# Side-chain swaps in a nanobody against a Spirochaetota DUF4178 protein

The surface covered by this nanobody was a stretch of β-strands and adjoining loops on a DUF4178 domain-containing protein from Spirochaetota. It was rich in aspartate and glutamate, with aromatic and aliphatic side chains set among the acids.

Target sequence: MGFLKRLFGVPEKKKTDVIKRTPMNIKVGDIVIYYEIDYEVLAVIDWVDDGFMWKEYKFQQTPKETCWLSAEVDDGSIGLVFYTLVKDFPYQNNFPKELTYNGKKYFLEEKGTASGSLTSRAGIQSYKCAYQDYISEDETSYLSIEDYGGELEISTGISIRESELNILPGE

Starting nanobody (VHH, 117 residues): QVQLQESGGGLVEAGGSLRLSCLGSGLFSRLRAVGWFRQAPGKEREFVASISRSGGTTNYADSVKGRFTISRDNAKNTVYLQMSSLKPEDTAVYYCAGKFQRRPPVWGQGTQVTVSS

Co-folded model of the target and the binder:
Amino acid sequence: MGFLKRLFGVPEKKKTDVIKRTPMNIKVGDIVIYYEIDYEVLAVIDWVDDGFMWKEYKFQQTPKETCWLSAEVDDGSIGLVFYTLVKDFPYQNNFPKELTYNGKKYFLEEKGTASGSLTSRAGIQSYKCAYQDYISEDETSYLSIEDYGGELEISTGISIRESELNILPGE
Amino acid sequence: QVQLQESGGGLVEAGGSLRLSCLGSGLFSRLRAVGWFRQAPGKEREFVASISRSGGTTNYADSVKGRFTISRDNAKNTVYLQMSSLKPEDTAVYYCAGKFQRRPPVWGQGTQVTVSS
């Protein structure tokens, strides 16, 4: 088939790469289904530090609301945490090592900075945040405070399984 | 937060043994993985061994398989690297690193291992 198209002067179109989707290769424009909610993937962040790499995805649900999925290879499988944004956070600054939110006590687990690149419809750009991450006392929930150049984003997260996601490639 | 401190480095003759320790503070038992890395002068840091939170999964670089053993004692907030059959090419600064979910690893300060021929 490709040979005949070249003989008649029609350029052979490159075969579109059909790569099986996993949580490690989700693309902008893909649809991720989680518990019957369809999320459009708006952005992919590739984080890198000292040769370690992990991914985050910005999701938009219907009705319009954004969430984040973090994905990382973990001991031969894919570790996933699903984050939802916190809108009425009671702390403004000087975040303590122990804090309470929605009746759960959280302990500071780690803080630092991370660097990577963000891919969206607008293109690719360098991306950096400062973070403070907490774990709940019962270890069932994460709480993350991220600073993107003076803009704070607070989220809570739970670990999920790859089998809970259905990933539909976009067009 | 976690801070990591290596100990047990030193000078040893080829064929000898050393045991490195990585002592952690704070939420050490929550580190999803703890590993050893090494860096010789003028070379890039390279992976040596890692161990999962429960100790049930271990990984080794090919160059150390069969000679090095990693183990973890969460009650003592410590990870060990037992090194045997040491060779001059094992000479390096050995670093302990620990990883939580999603974020860059936490690094120790390093301990020097020198293997003389």

All structures here were predicted, and every outcome was computed from them rather than measured. Residues are numbered sequentially along each chain, not by an antibody scheme.

In the starting model, the binder's CDR3 lay across target Phe52, Trp54 and Tyr131 and the acids around them. CDR1 reached target Glu72, Asp74, Glu109 and Glu139, while CDR2 met Asp75 and Glu139. Each mutant was made from, and compared with, the best design so far, called the template.

## p.Gly56Ser

With p.Gly56Ser in the binder, the complex was predicted to be about as stable as before. This CDR2 position had no consistent contact with the target as either glycine or serine, so the added hydroxyl apparently had no partner there. The template kept Gly56.

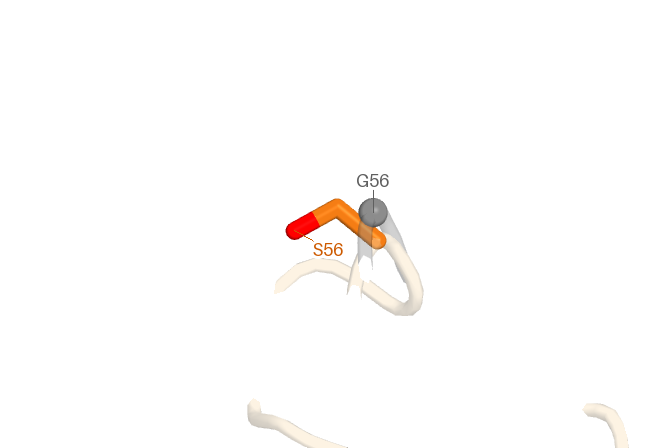
The p.Gly56Ser site, with the old residue in gray and the new in orange; target residues, blue in these close-ups, were too distant to draw here. In every panel, a dashed line is a polar contact in that particular model; the text follows the consensus of the predictions, so the two can differ.

## p.Arg32Ser

Binding was modelled for p.Arg32Ser, and the swap helped. In CDR1, Arg32 had formed salt bridges with target Glu72 and Asp74, whereas serine only grazed Asp74.

CDR3 adjusted as well. Binder Lys99 gained contact with target Trp54, and binder Gln101 left target Val81 to lie against Glu72 and hydrogen-bond to the Gly79 backbone. Binder Arg103 lost its packing against target Asp133 and its hydrogen bond to Ser144. Removing the bulky arginine may have let CDR3 settle better around Glu72, outweighing the lost charge pairs. Ser32 was carried forward.

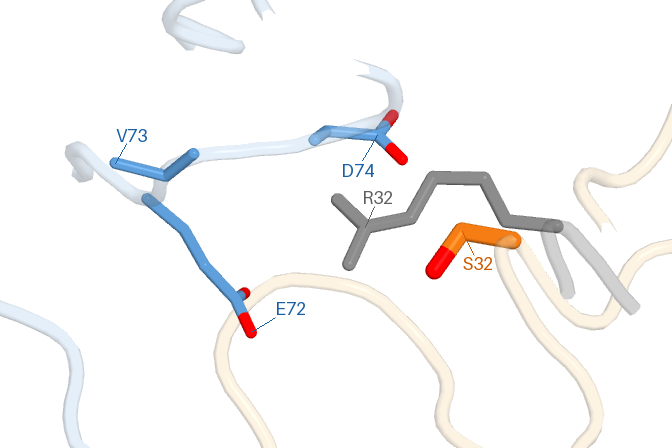
The p.Arg32Ser swap beside target Glu72, Val73 and Asp74.

## p.Gln101Arg

Carrying p.Gln101Arg, the nanobody was predicted to bind far more weakly than the template. Gln101 in CDR3 had rested against target Glu72 and Gly79, hydrogen-bonding to the latter's backbone. The mutant could not be placed reliably, so its contacts were unknown. A longer, charged side chain may have fitted this spot poorly despite the nearby acid. The swap was dropped.

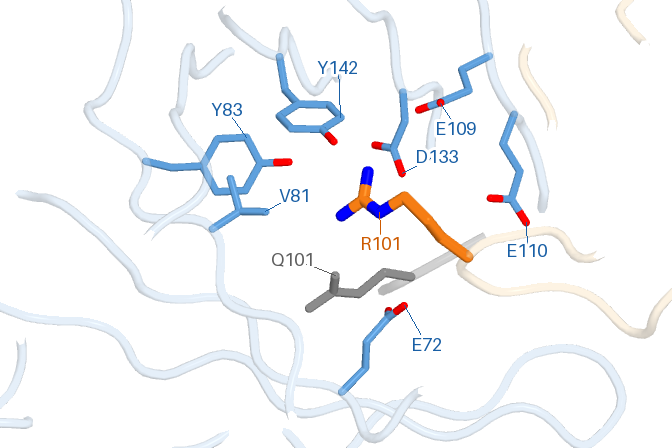
The p.Gln101Arg swap with target residues including Glu72, Val81, Tyr83 and Tyr142.

## p.Arg103Asn

The binder with p.Arg103Asn fell far short of the template in predicted binding. Arg103 in CDR3 had lain against target Tyr131 and formed salt bridges with Asp133 and Glu146. No dependable binding arrangement emerged for the mutant, but short, neutral asparagine presumably lacked the reach and charge to serve those acids. Arg103 stayed.

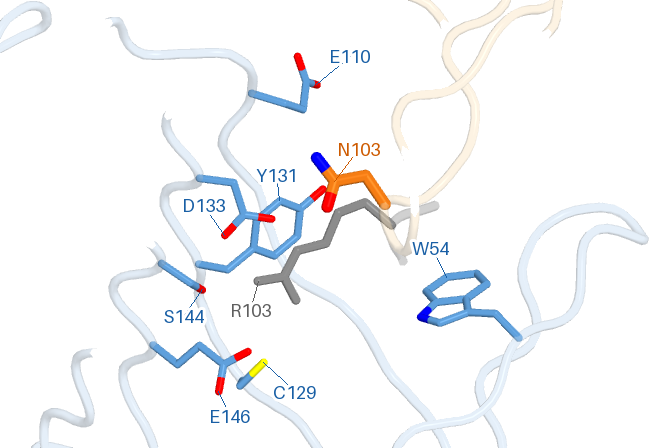
The p.Arg103Asn swap near target Tyr131, Asp133, Ser144 and Glu146.

## p.Thr57Ser

For p.Thr57Ser, the computed result was rough parity with the template. Thr57 in CDR2 had touched target Asp75 and hydrogen-bonded to it. Serine kept the contact but lost the bond, which suggested that this bond to a target loop contributed little. The template was unchanged.

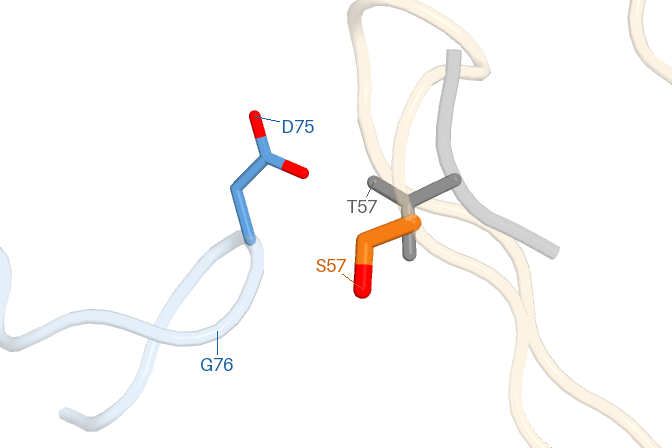
The p.Thr57Ser swap next to target Asp75 and Gly76.

## p.Thr57Val

The p.Thr57Val swap left the nanobody an about equally good binder in the prediction. Valine resembles threonine in shape but has a methyl in place of the hydroxyl, and it touched target Asp75 without a hydrogen bond. As with serine, the bond appeared dispensable. Thr57 was retained.

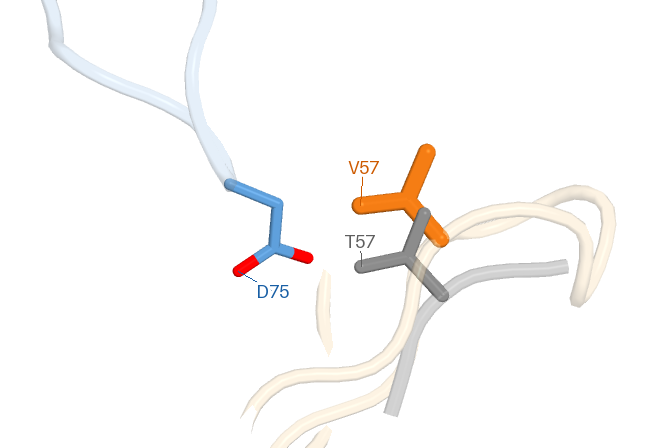
The p.Thr57Val swap next to target Asp75.

## p.Phe100Arg

Once the binder acquired p.Phe100Arg, the modelled complex was far less stable. Phe100 in CDR3 had rested on target Glu109 and Glu110. Arginine kept those contacts and added a salt bridge to Glu109.

Elsewhere, binder Arg53 lost its salt bridge to target Glu139, and binder Gln101 traded contact with target Glu72 for a hydrogen bond to Ser70. The flat ring may have held the loops in an arrangement worth more than the new charge pair. Phe100 stayed.

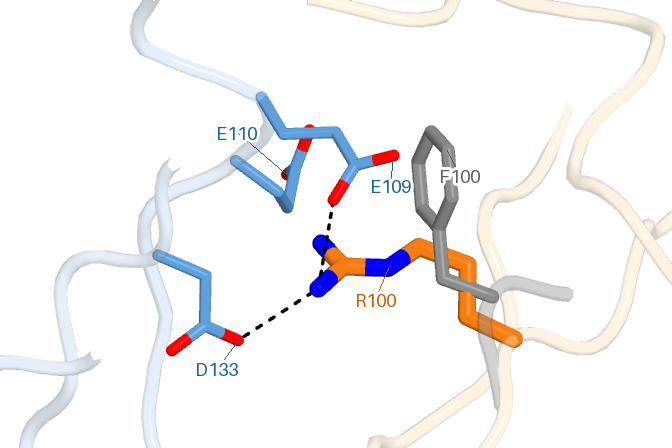
The p.Phe100Arg swap with target Glu109, Glu110 and Asp133.

## p.Arg103Ile

Binding was computed for p.Arg103Ile, which hurt it badly. The mutant's position on the target was too uncertain for its contacts to be read. Isoleucine could in principle cover target Tyr131, but it cannot replace arginine's salt bridges to Asp133 and Glu146. Together with the asparagine result, this pointed to a need for length and positive charge. The swap was discarded.

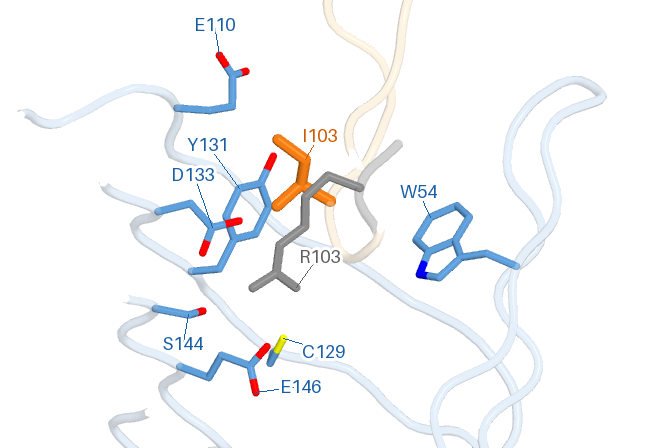
The p.Arg103Ile swap near target Trp54, Tyr131, Asp133 and Glu146.

## p.Pro104Phe

With p.Pro104Phe, the nanobody was expected to be a much weaker binder than the template. Pro104 in CDR3 had nestled among target Asp49, Trp54, Ala114 and Tyr131, and the mutant gave no trustworthy bound structure. Phenylalanine may have been too large for that space, or the loop may have needed proline's backbone restraint. The template kept Pro104.

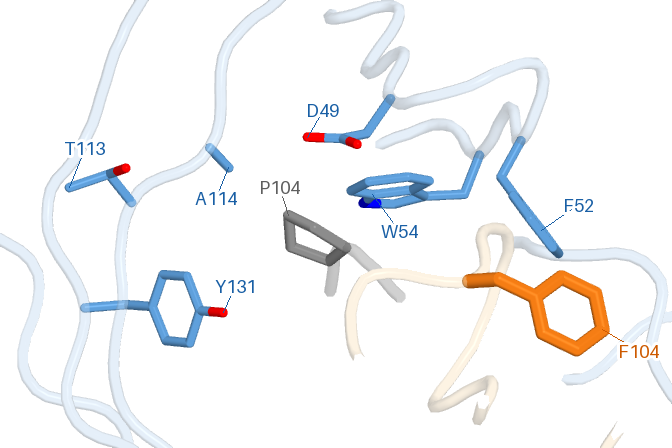
The p.Pro104Phe mutant laid onto the earlier design's pose, near target Asp49, Phe52, Trp54, Ala114 and Tyr131.

## p.Lys99Arg

The binder with p.Lys99Arg roughly matched the template in predicted binding. At this CDR3 position, lysine and arginine alike lay against target Phe52 and Trp54 and paired with Glu72. Either long, positive side chain seemed able to pass the rings and reach the acid. Lys99 remained.

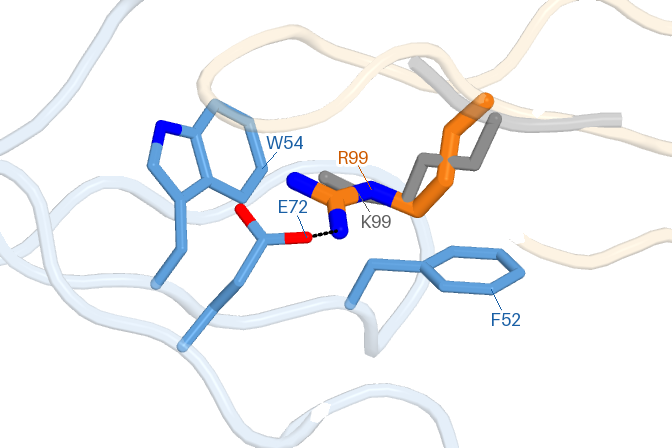
The p.Lys99Arg swap with target Phe52, Trp54 and Glu72.

## p.Leu27Phe

For p.Leu27Phe, the predicted result was a gain in binding over the template. Leu27 in CDR1 had contacted target Glu109, and phenylalanine kept that contact while extending to Ile135. The larger ring probably covered nonpolar surface that leucine had left open. Phe27 joined Ser32 in the template.

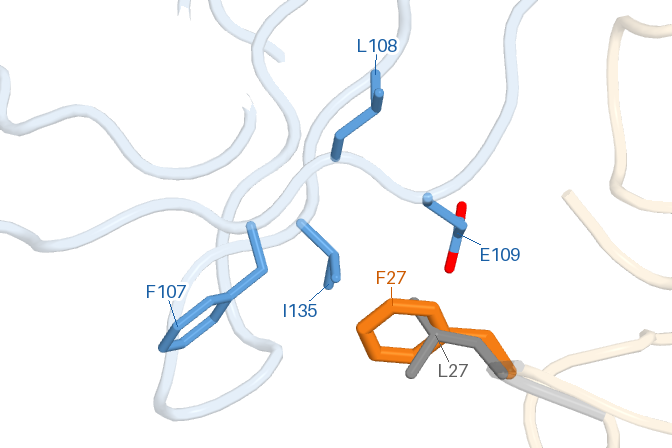
The p.Leu27Phe swap beside target Phe107, Leu108, Glu109 and Ile135.

## p.Gln101Phe

The p.Gln101Phe swap made the nanobody a stronger predicted binder. Glutamine's hydrogen bond to the target Gly79 backbone disappeared, but the ring kept contact with Glu72 and Gly79 and spread over Ser70, Ala71, Leu80 and Val81. Next door, binder Arg102 gained packing against target Trp54 and a salt bridge to Asp133.

Small residues such as glycine can leave a shallow hollow on a β-sheet where an aromatic ring lies well. That reading would also fit arginine's poor showing here. Phe101 was carried forward.

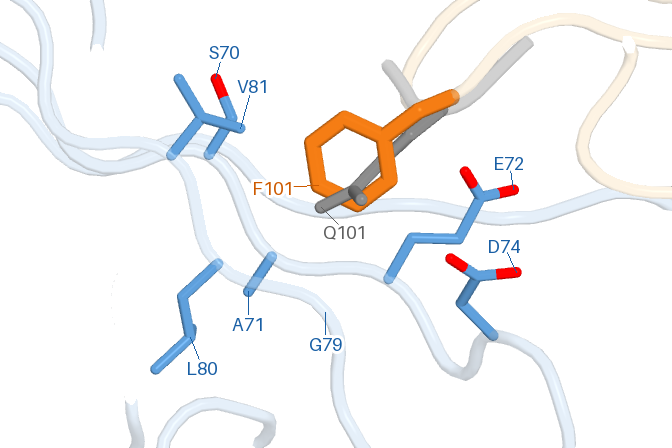
The p.Gln101Phe swap with target Ser70, Ala71, Glu72, Gly79, Leu80 and Val81.

## p.Arg30Ser

With p.Arg30Ser in the binder, the complex was predicted to be less stable. Arg30 in CDR1 had lain against target Ile135 while forming salt bridges with Glu109 and Glu139. Serine reached only Glu109, with a hydrogen bond, and binder Arg53 also lost its bridge to target Glu139. The short side chain apparently could not sustain this charged network. Arg30 stayed.

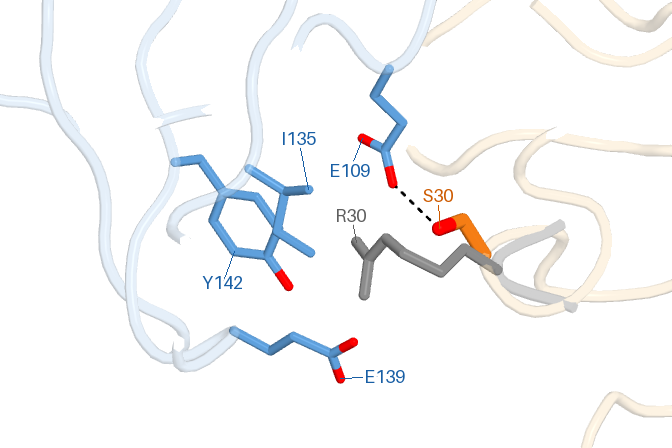
The p.Arg30Ser swap near target Glu109, Ile135, Glu139 and Tyr142.

## p.Arg30Lys

Binding was modelled for p.Arg30Lys, which weakened it. Lysine preserved the salt bridge to target Glu139 but lost Glu109 and Ile135. Binder Phe27 parted from target Phe107 and binder Arg53 from target Glu139, although binder Gln1 picked up target Glu110.

Positive charge alone therefore seemed insufficient, and arginine's broad guanidinium group was probably what spanned the glutamates. The template kept Arg30.

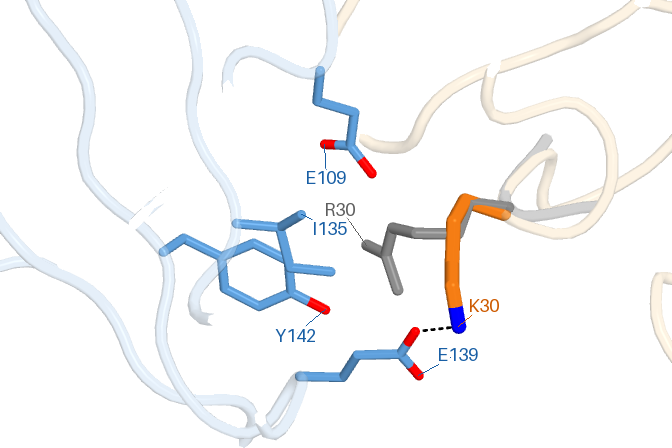
The p.Arg30Lys swap near target Glu109, Ile135, Glu139 and Tyr142.

## p.Arg102Thr

Carrying p.Arg102Thr, the nanobody was predicted to bind about as well as the template. This CDR3 swap removed salt bridges to target Glu56, Asp133 and Glu146 and hydrogen bonds to Tyr83 and Ser144. Threonine retained the backbone hydrogen bonds to target Trp54 and Glu72, along with packing against Trp54 and Ser70. Binder Phe101 exchanged target Ser70 and Ala71 for Asp74.

The contacts did not readily explain so small an effect. Perhaps the backbone did most of the work, with the charge pairs barely repaying the cost of shedding water. Arg102 remained.

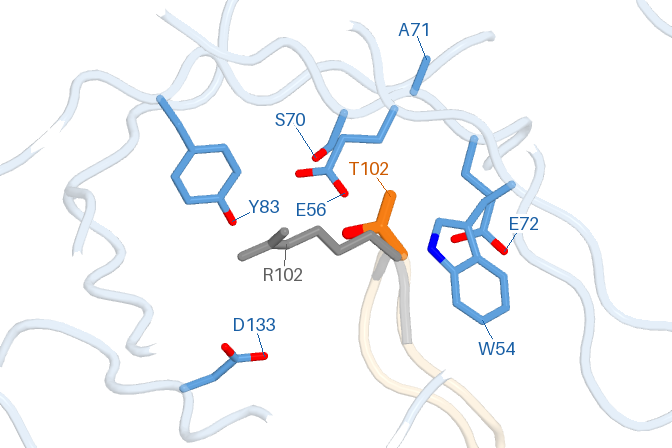
The p.Arg102Thr swap among target Trp54, Glu56, Ser70, Glu72, Tyr83 and Asp133.

## p.Phe100Leu

The binder with p.Phe100Leu underperformed the template in the prediction. Leucine still touched target Glu110 but no longer Glu109, and binder Arg30 and Arg53 lost their salt bridges to target Glu139. Binder Gln1 gained a backbone hydrogen bond with target Glu109, and binder Lys99 gained packing against target Glu72. As with arginine here, removing the ring seemed to unsettle neighbouring loops. Phe100 was kept.

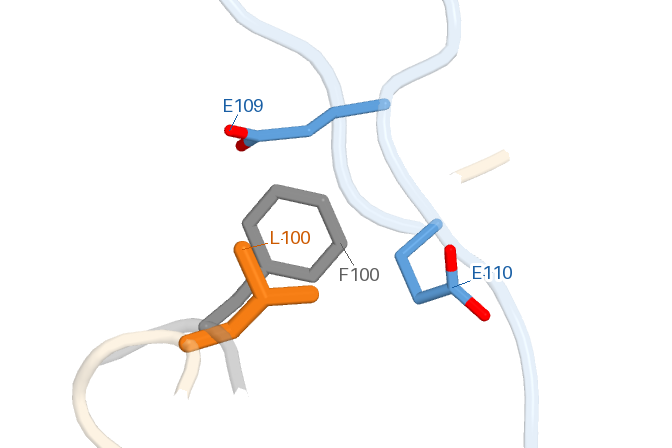
The p.Phe100Leu swap with target Glu109 and Glu110.

## p.Ser54Gly

For p.Ser54Gly, computed binding came out about level with the template. Ser54 in CDR2 had hydrogen-bonded to target Asp75, while glycine made no lasting contact. This echoed the swaps at binder Thr57 and suggested that individual bonds to Asp75 mattered little. The template was unchanged.

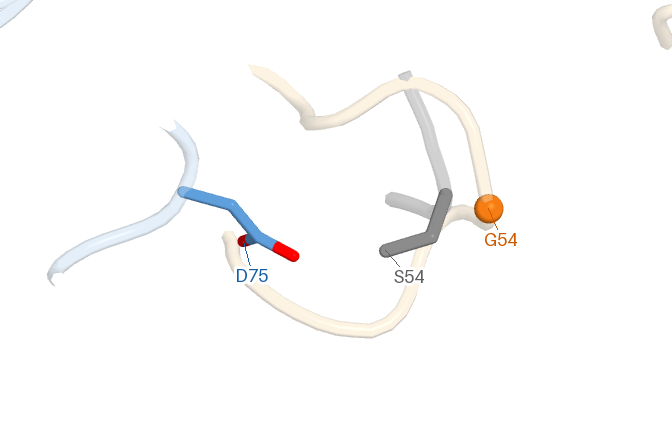
The p.Ser54Gly swap next to target Asp75.

## p.Phe101Ile

The p.Phe101Ile swap left the nanobody a weaker predicted binder. Isoleucine kept target Glu72, Gly79 and Val81 and added Tyr142, but lost Ser70, Ala71 and Leu80. Binder Arg102 gave up its packing against target Trp54 and its bridge to Asp133, while binder Trp107 gained target Phe52. A branched hydrophobic side chain apparently could not cover the strands as the flat ring had. Phe101 stayed.

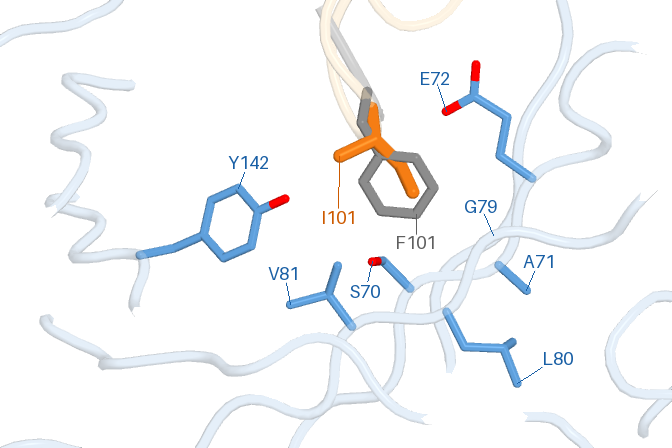
The p.Phe101Ile swap with target Ser70, Ala71, Glu72, Gly79, Leu80, Val81 and Tyr142.

## The final design: p.Leu27Phe, p.Arg32Ser and p.Gln101Phe

The best design overall combined these three swaps: QVQLQESGGGLVEAGGSLRLSCLGSGFFSRLSAVGWFRQAPGKEREFVASISRSGGTTNYADSVKGRFTISRDNAKNTVYLQMSSLKPEDTAVYYCAGKFFRRPPVWGQGTQVTVSS

Its predicted binding was far better than that of the starting nanobody, though the modelled interface was only moderately certain.

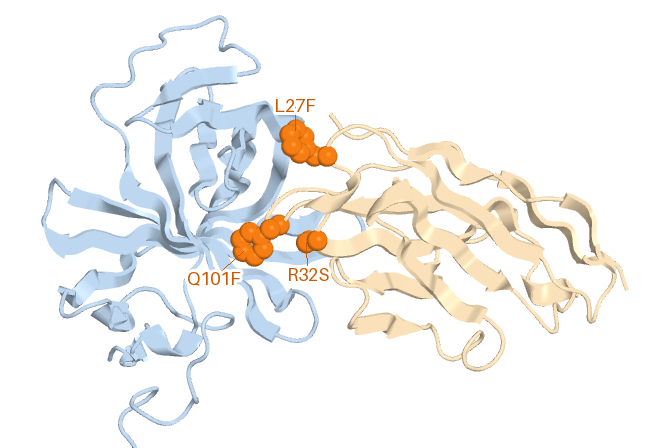
The whole final complex, with the target pale blue, the binder pale orange, and the side chains from p.Leu27Phe, p.Arg32Ser and p.Gln101Phe as orange spheres.

## What this target wanted from a binder

The predictions favored an interface carried by CDR3 and CDR1, with aromatic rings at three binder positions: Phe101 over the target strands around Ala71 and Gly79, Phe100 against Glu109 and Glu110, and Phe27 beside Phe107 and Ile135. They also favored compact binder Pro104 next to target Trp54 and Tyr131, and a small serine over arginine at binder position 32.

Positive charge was favored at specific places, with binder Arg103 reaching target Asp133 and Glu146, and binder Arg30 spanning target Glu109 and Glu139. Binder position 99 accepted lysine or arginine, position 102 accepted threonine with its backbone bonds intact, and CDR2 positions 54, 56 and 57 tolerated the small swaps tried.

The changes to avoid, by these predictions, were shortening Arg30 or Arg103, replacing the rings at 100 or 101, and putting a bulky ring at 104. The target's acidity was not reason enough to add arginine, which caused large predicted losses at binder positions 100 and 101.